Scientist: The target is an RNA-binding protein from a Planctomycetota bacterium, possibly a single domain of it.

Target sequence: MAGSNEISRRDGLTLAQAVKAAGLAETGGQGKFIIREGQIRVNGVPETKPGAQLKVGDRIAMDGEPEWIVTE

Starting nanobody, numbered sequentially along the chain: QVQLVESGGGLVQAGGSLRLSCAASGFISSTDLVAWYRQAPGKEREWVAAIVEAWGVIRYADSVKGRFTISRDNAKNTVYLQMNSLKPEDTAVYYCNVERLGPGDDSPQYWGQGTQVTVSA

A model of the two together, with the target as the first chain:
Amino acid sequence: MAGSNEISRRDGLTLAQAVKAAGLAETGGQGKFIIREGQIRVNGVPETKPGAQLKVGDRIAMDGEPEWIVTE
Amino acid sequence: QVQLVESGGGLVQAGGSLRLSCAASGFISSTDLVAWYRQAPGKEREWVAAIVEAWGVIRYADSVKGRFTISRDNAKNTVYLQMNSLKPEDTAVYYCNVERLGPGDDSPQYWGQGTQVTVSA
Repeated sequence: MAGSNEISRRDGLTLAQAVKAAGLAETGGQGKFIIREGQIRVNGVPETKPGAQLKVGDRIAMDGEPEWIVTE
Repeated sequence: QVQLVESGGGLVQAGGSLRLSCAASGFISSTDLVAWYRQAPGKEREWVAAIVEAWGVIRYADSVKGRFTISRDNAKNTVYLQMNSLKPEDTAVYYCNVERLGPGDDSPQYWGQGTQVTVSA
């Protein structure tokens, strides 16, 4: 997937929620697993806490997938 | 708990259009992931489209981009899949799916019983 992948945090958004909403995992459980393995980077740095709260401007990445950006 | 009932399937010639509906009974939150999946005979179920209203996310499988549109009508508690420019390879049983996206462990999922779409050459 390419282009302007954006996800609005509005009232709050955890990394696990974003990974699933963005389609980077097939299930919520798989999403938490790949996060805990360090396969997901936030702002270029692996984030292993599925419950990490995301901030506006955060960039979420996984190898082989388009980057997602957190918006308002 | 949520009950989901799909409708709108049928037989259509290639190039045609269909609109699938997924009527929900029970609450669907704006943070729920609402998706369509499909399963062709002898193949594994595959994801088609998804929407998460709260976070402004709408996604499509590459095979349907530009042809299918997912939408949600909160007043009618219904999700739609508008399918245009249908091809024989779109032939499948189409399923509506709702997944609760919570901060805890595995998220509960709810599935409809499916509606058959058949696209003839």

Colleague: Every structure and outcome here is a computed prediction, and no binding has been measured.

Scientist: The first round combines Leu33Ile in the nanobody's CDR1 with Val52Gly and Arg59Asn in CDR2. How does it fare?

Colleague: It ranks far lower than the start and cannot be placed reliably on the target. Originally, Leu33 rests against target Lys20 and Val52 against target Ala21, while Arg59 hydrogen-bonds to that alanine's backbone and lies against target Ala22 and Trp68. Glycine and asparagine probably cannot reach as far, but the blame can't be divided.

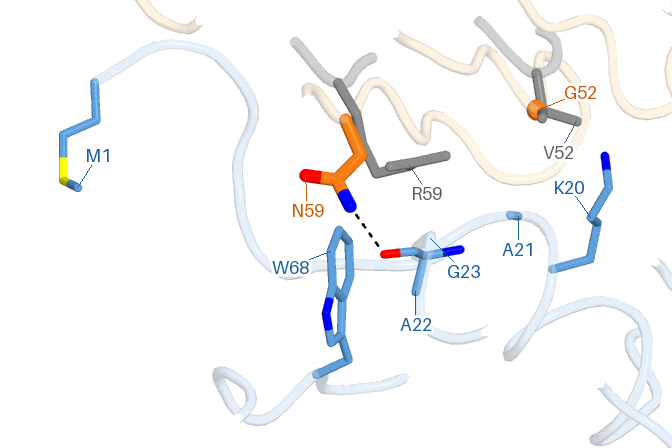
Arg59Asn and Val52Gly near target Lys20, Ala21, Ala22 and Trp68, with old side chains gray, new ones orange and target residues blue. Each close-up shows one of several predicted models, with close polar atoms joined by dashes; the text counts only contacts that most of the models share.

Scientist: What about Leu101Ile alone, in CDR3?

Colleague: It scores far below the start, with no dependable binding position. Leu101 touches target Lys20 and makes a backbone hydrogen bond to target Gln17. Isoleucine is just as greasy but branches closer to the backbone, which may be awkward in this particular design.

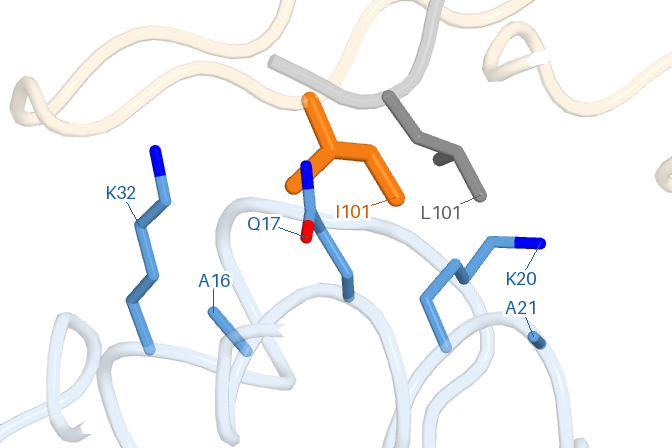
Leu101Ile near target Ala16, Gln17 and Lys20.

Scientist: And Arg59Ile by itself?

Colleague: Predicted affinity is much lower, and the docking becomes uncertain. Arginine offers both a long stalk to lay against target Ala22 and Trp68 and a polar tip for the backbone of target Ala21. Isoleucine is shorter and has no such tip, which likely explains the loss.

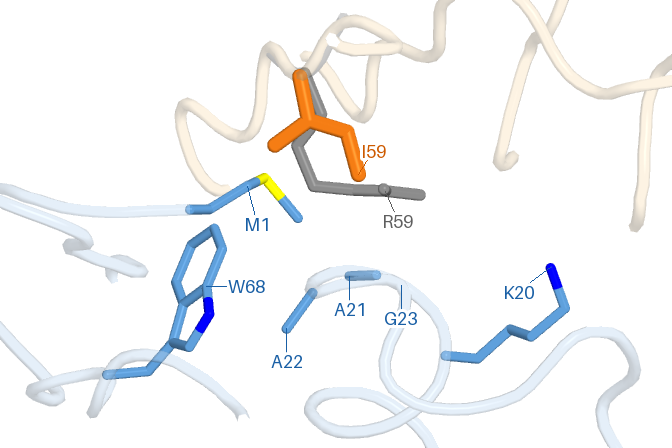
Arg59Ile, overlaid on the earlier pose, near target Ala21, Ala22 and Trp68.

Scientist: Next come Leu33Val in CDR1 and Ala54Ser and Gly56Gln in CDR2.

Colleague: That is a far poorer predicted binder. The smaller Val33 only grazes target Lys20, Ser54 stays as peripheral as the alanine, and Gln56 now meets target Ser8. Binder Trp55 and Glu99 pick up contacts, but Trp55 leaves target Arg9, and CDR3 loses backbone hydrogen bonds from Leu101 to target Gln17 and Asp105 to target Lys32. Those losses may outweigh the gains.

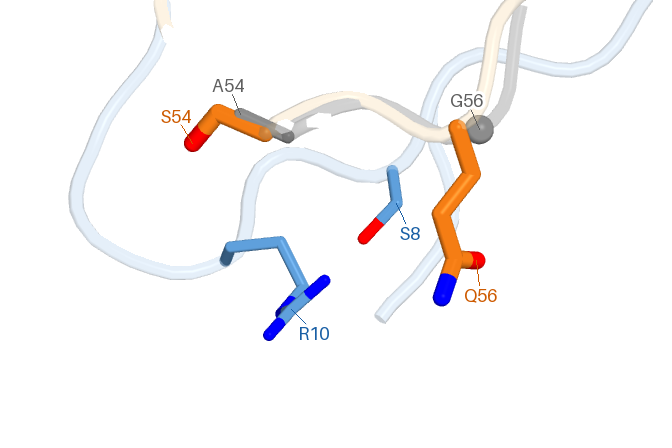
Ala54Ser and Gly56Gln beside target Ser8 and Arg10.

Scientist: Suppose Trp55Tyr and Arg59Val in CDR2 come with Asp105Glu in CDR3.

Colleague: The variant ranks far lower and has no trustworthy placement. Trp55 lies across target Ile7, Ser8, Arg9, Leu13 and Gln17, pairing backbones with Ser8 and hydrogen-bonding to the backbone of target Gly12. Tyrosine alters that fit, but losing Arg59 could be enough by itself, so neither Tyr55 nor Glu105 can be judged.

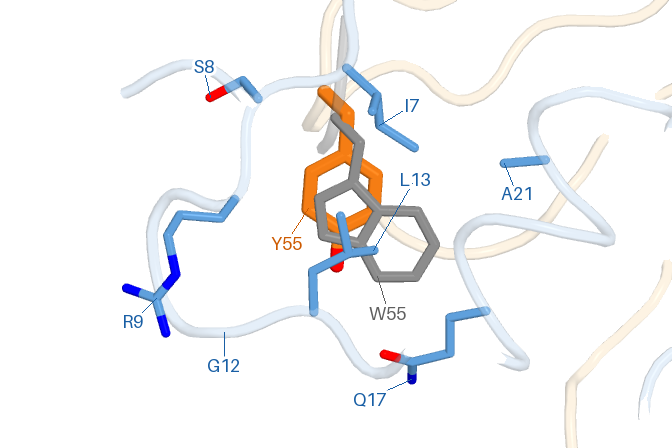
Trp55Tyr, overlaid on the earlier pose, among target Ile7, Ser8, Gly12, Leu13 and Gln17.

Scientist: How about Trp55Glu and Arg59Leu, plus Gly102Asn in CDR3?

Colleague: It scores far below the start, and the model finds no convincing arrangement. Glutamate brings a charge where the ring covered greasy target Ile7 and Leu13, and leucine lacks Arg59's hydrogen-bonding tip. Either could be costly. Gly102 only brushed target Gln17, and its replacement's effect is unknown.

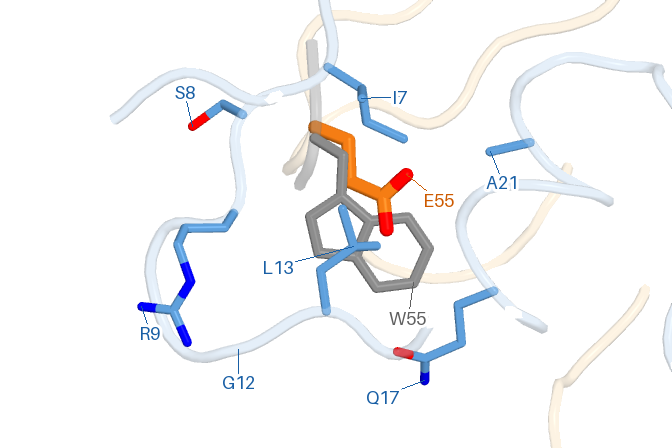
Trp55Glu, overlaid on the earlier pose, near target Ile7, Leu13 and Gln17.

Scientist: What happens with Trp55Phe, Gly56Arg and Leu101Ile together?

Colleague: This ranks higher and becomes the working design. Phe55 gives up target Arg9 and the Gly12 bond but keeps Ile7, Leu13, Gln17 and the backbone pairing with Ser8. Arg56 reaches target Ser8, despite the like charge of target Arg10 nearby. Ile101 nestles against target Ala16, Gln17 and Lys20. Elsewhere in CDR3, Glu99 meets target Thr27, Ser107 meets target Gly28, and Gly102 bonds to target Lys32 as Asp105 lets go. Leu101Ile was harmful alone, so its effect may depend on its companions, and no single substitution earns the credit.

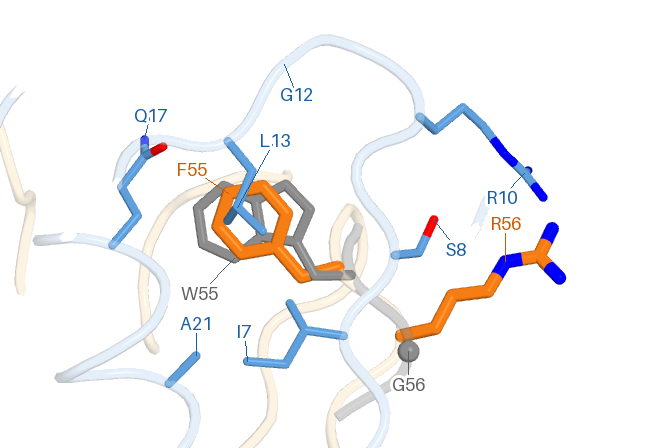
Trp55Phe and Gly56Arg near target Ile7, Ser8, Arg10, Leu13 and Gln17.

Scientist: On that working design, what does Arg59Glu do?

Colleague: Predicted affinity is far lower, with no reliable pose. Glutamate might seem a match for nearby target Lys20, but it cannot donate a hydrogen bond to the backbone of target Ala21. With the isoleucine result, this suggests the site needs arginine's reach and donor groups.

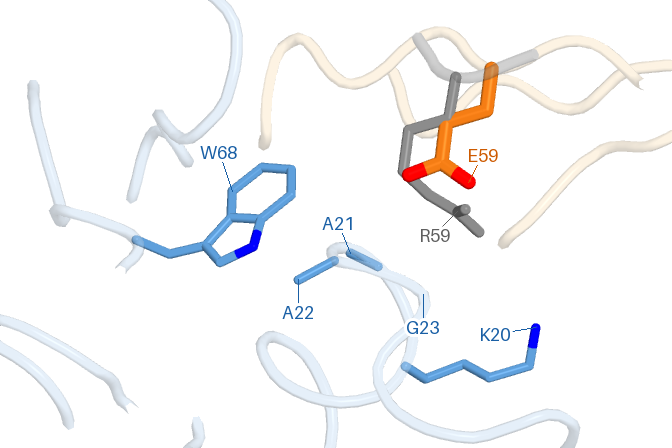
Arg59Glu near target Lys20, Ala21, Ala22 and Trp68.

Scientist: And Arg56Tyr, in CDR2?

Colleague: It is a much poorer predicted binder. Tyrosine keeps the contact with target Ser8 and replaces the like-charge pairing with target Arg10 by packing and a hydrogen bond. That looks favorable, so the contacts don't explain the drop.

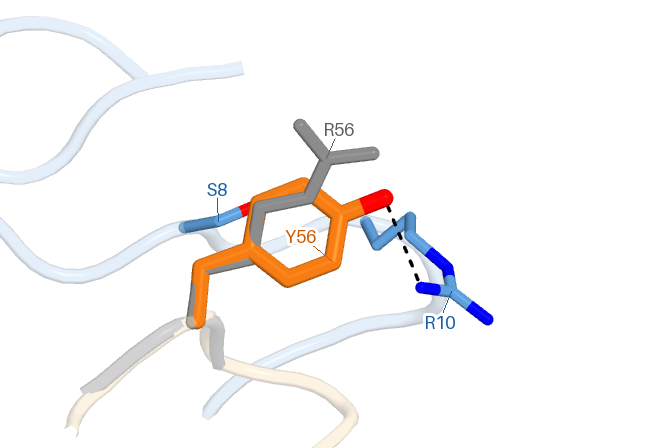
Arg56Tyr beside target Ser8 and Arg10.

Scientist: What if its neighbor changes instead, with Phe55Asn?

Colleague: The design falls far below the working design. Asn55 still touches target Ile7 and pairs backbones with target Ser8, even adding a hydrogen bond there, but it no longer reaches target Leu13 or Gln17. Covering that patch with a broad ring appears to matter more than an extra polar bond.

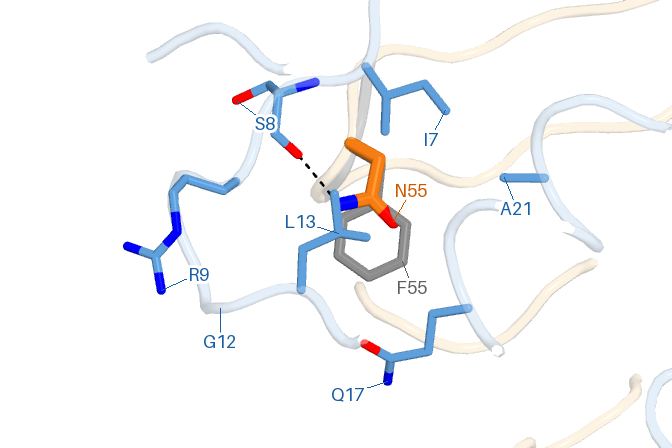
Phe55Asn among target Ile7, Ser8, Leu13 and Gln17.

Scientist: Does a little more bulk in CDR2, Val57Ile, change anything?

Colleague: It ranks lower. Isoleucine keeps valine's contacts with target Ile7 and Ala21 and extends to target Trp68, but binder Val52 loses touch with Ala21. The added carbon may nudge the neighboring surface away.

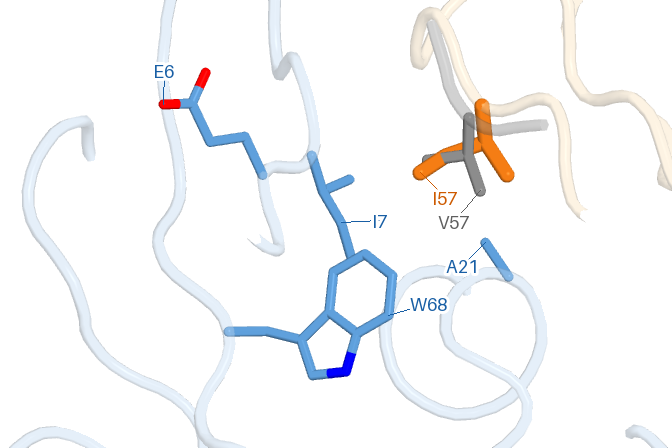
Val57Ile near target Ile7, Ala21 and Trp68.

Scientist: And less bulk, Val57Ala?

Colleague: That scores far below the working design, and its position on the target becomes doubtful. Alanine probably leaves a gap between target Ile7 and Ala21. Of the sizes compared, valine seems to fit best.

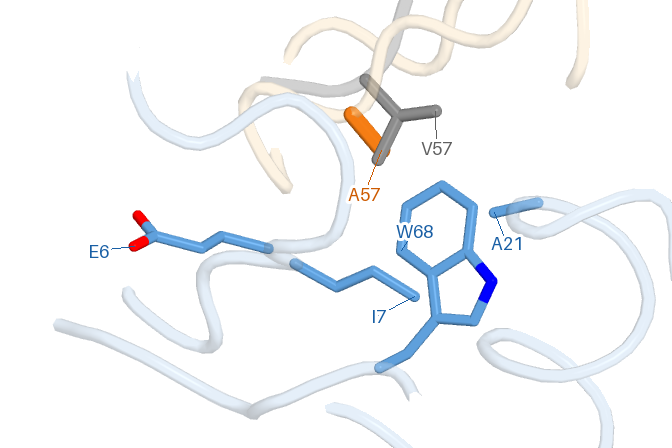
Val57Ala near target Ile7, Ala21 and Trp68.

Scientist: Now take Val52Leu in CDR2, with Ile101Leu and Gln109Asp in CDR3.

Colleague: Predicted affinity is much lower, and no credible complex emerges. Leucine could crowd the spot where Val52 meets target Ala21, and reverting Ile101 reshapes the contact with target Ala16, Gln17 and Lys20. Gln109 only skimmed target Thr27. Since Leu101 docked in the starting design, it is not inherently incompatible, and the cause stays unresolved.

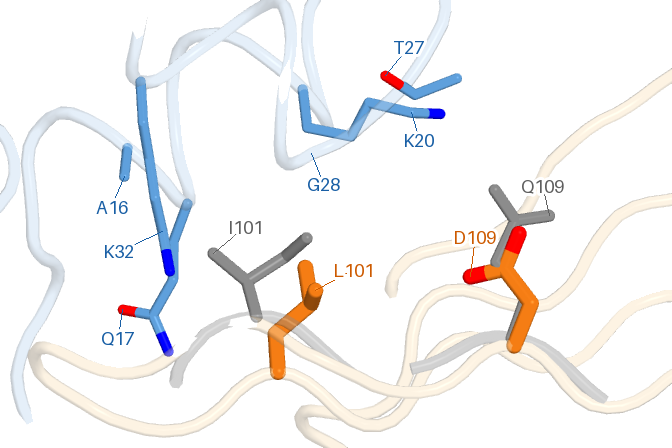
Ile101Leu and Gln109Asp, overlaid on the earlier pose, near target Ala16, Gln17, Lys20 and Thr27.

Scientist: What does Leu33Glu do in CDR1?

Colleague: It gives a better predicted binder and is carried forward. Leucine simply leaned on target Lys20. Glutamate preserves that contact and adds a salt bridge, suiting both the lysine's hydrocarbon stalk and its charged end. Binder Arg59 now sits close to the same lysine, but any repulsion is apparently outweighed.

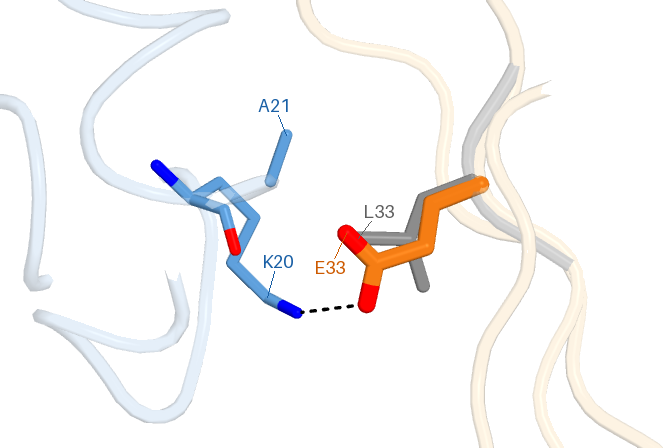
Leu33Glu beside target Lys20 and Ala21.

Scientist: How does Pro108Tyr in CDR3 compare?

Colleague: It ranks about level, so proline stays. Neither residue makes lasting contact with the target. Binder Ile101 gains a contact with target Gly28 while binder Ser107 loses its hydrogen bond to target Lys32, shifts that may cancel.

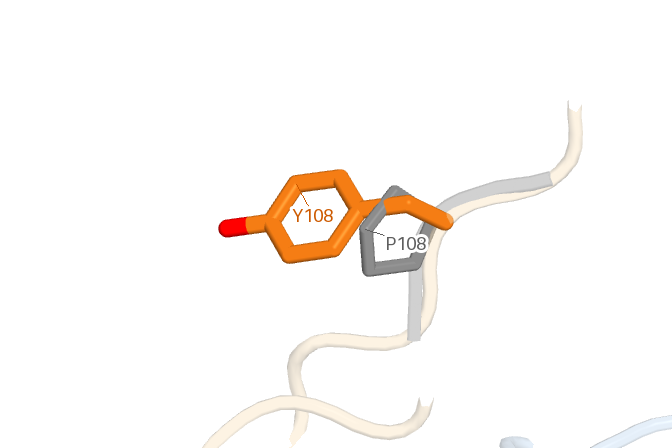
Pro108Tyr, with no target residue close enough to draw.

Scientist: And next door, Ser107Gly?

Colleague: That scores below the working design. Serine sits against target Gly28 and hydrogen-bonds to target Lys32, whereas glycine does neither, and binder Asp106 also loses its backbone bond to Lys32. The small polar side chain probably helps hold this stretch of loop in place.

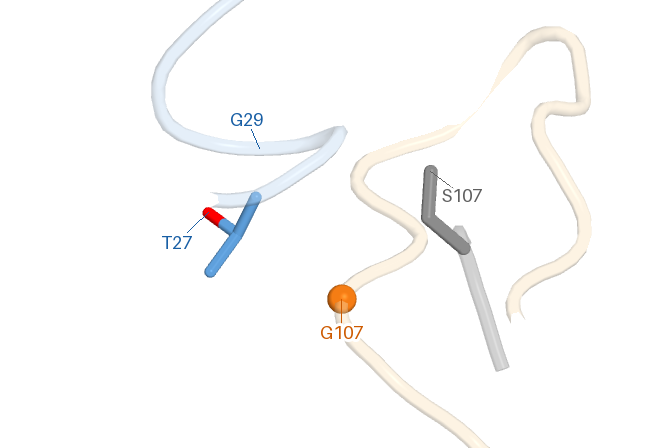
Ser107Gly, with the old binder overlaid on the new pose, near target Thr27 and Gly29.

Scientist: What about removing a CDR3 charge with Asp105Asn?

Colleague: Predicted affinity is essentially unchanged, and aspartate is kept. By this stage Asp105 forms a salt bridge with target Arg36, and asparagine makes a hydrogen bond there instead. The charge itself seems to add little.

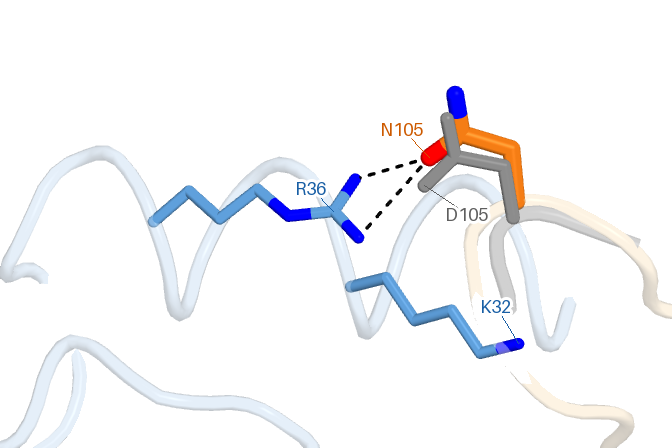
Asp105Asn near target Lys32 and Arg36.

Scientist: And reversing one, with Arg100Asp in the same loop?

Colleague: It ranks higher and becomes the working design. Neither side chain touches the target consistently, so the effect looks indirect. Binder Pro103 settles onto target Thr14 and Pro50, and Arg59 reaches target Gly23. Meanwhile Ile101 leaves target Ala16, Gly102 loses its bond to target Lys32, and Asp105 its bridge to target Arg36. The loop may sit better, or the added negative charge may suit this basic surface, but the contacts don't settle it.

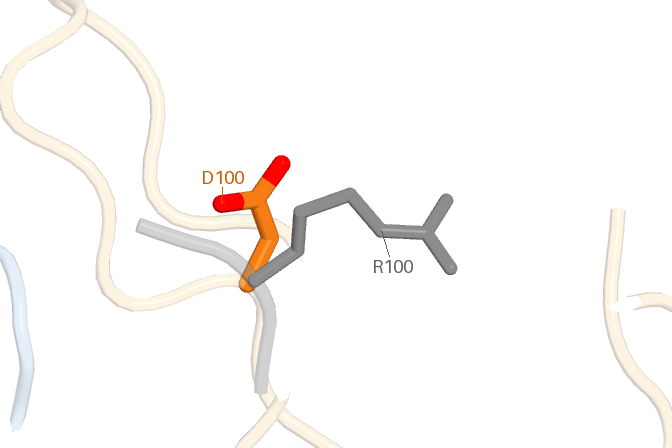
Arg100Asp, with no target residue close enough to draw.

Scientist: What comes of Phe55Gln in CDR2, with Glu99Gly and Pro103Gln in CDR3?

Colleague: The result is a far poorer predicted binder that cannot be docked with confidence. It gives up the ring over target Ile7 and Leu13, and the proline against target Thr14, Pro50 and Gly51. Glycine also removes Glu99's salt bridge to target Lys20 and its hydrogen bond to the backbone of target Gly28. Any of these could contribute.

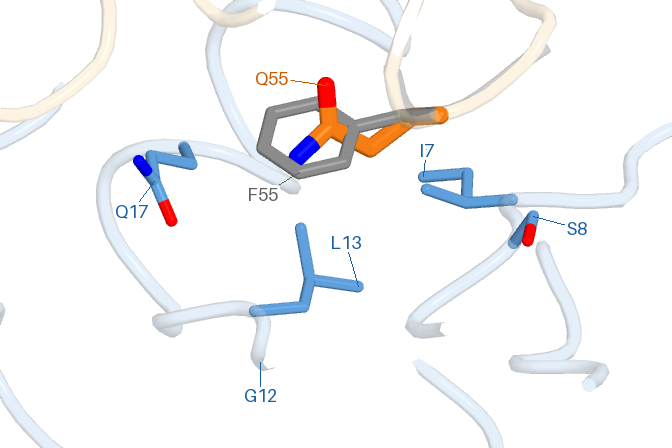
Phe55Gln, overlaid on the earlier pose, near target Ile7, Ser8, Leu13 and Gln17.

Scientist: Which design comes out best overall?

Colleague: The one carrying Leu33Glu, Trp55Phe, Gly56Arg, Arg100Asp and Leu101Ile. It ranks far higher than the start, and its predicted interface is confident.

Final sequence: QVQLVESGGGLVQAGGSLRLSCAASGFISSTDEVAWYRQAPGKEREWVAAIVEAFRVIRYADSVKGRFTISRDNAKNTVYLQMNSLKPEDTAVYYCNVEDIGPGDDSPQYWGQGTQVTVSA

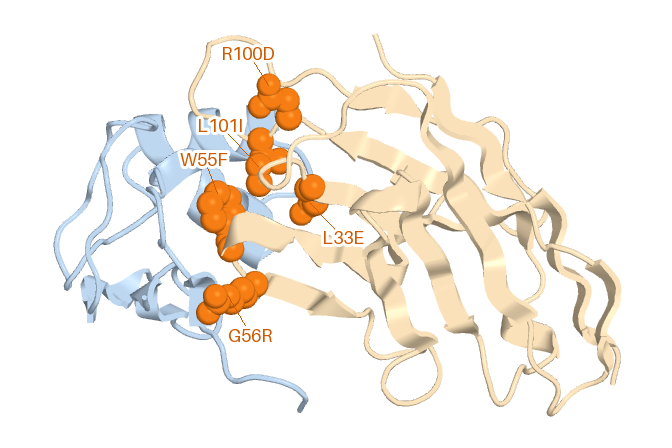
The whole final complex, with the target pale blue, the binder pale orange and side chains that differ from the start as orange spheres.

Scientist: So what does this target want from a binder?

Colleague: The predictions favor acidic side chains around the target's helical Lys20, supplied by binder Glu33 and Glu99. In CDR2 they favor an aromatic ring at 55 over target Ile7 and Leu13, a snug valine at 57 beside target Ala21, and arginine at 59 bonding to that alanine's backbone. Arg56 is preferred over tyrosine for unclear reasons, and Val52 also touches Ala21, though it was never varied alone.

In CDR3 they favor a small polar Ser107 near target Gly28 and Lys32, and aspartate over arginine at 100. Ile101 and Pro103 provide nonpolar contacts, although isoleucine's value appears to depend on context. Positions 105 and 108 tolerate the substitutions tried.

The predictions argue against replacing Arg59, putting a small polar residue at 55, resizing Val57 or stripping the side chain from 107. They also warn against trusting a new contact on its own, since several variants gain one and still rank lower.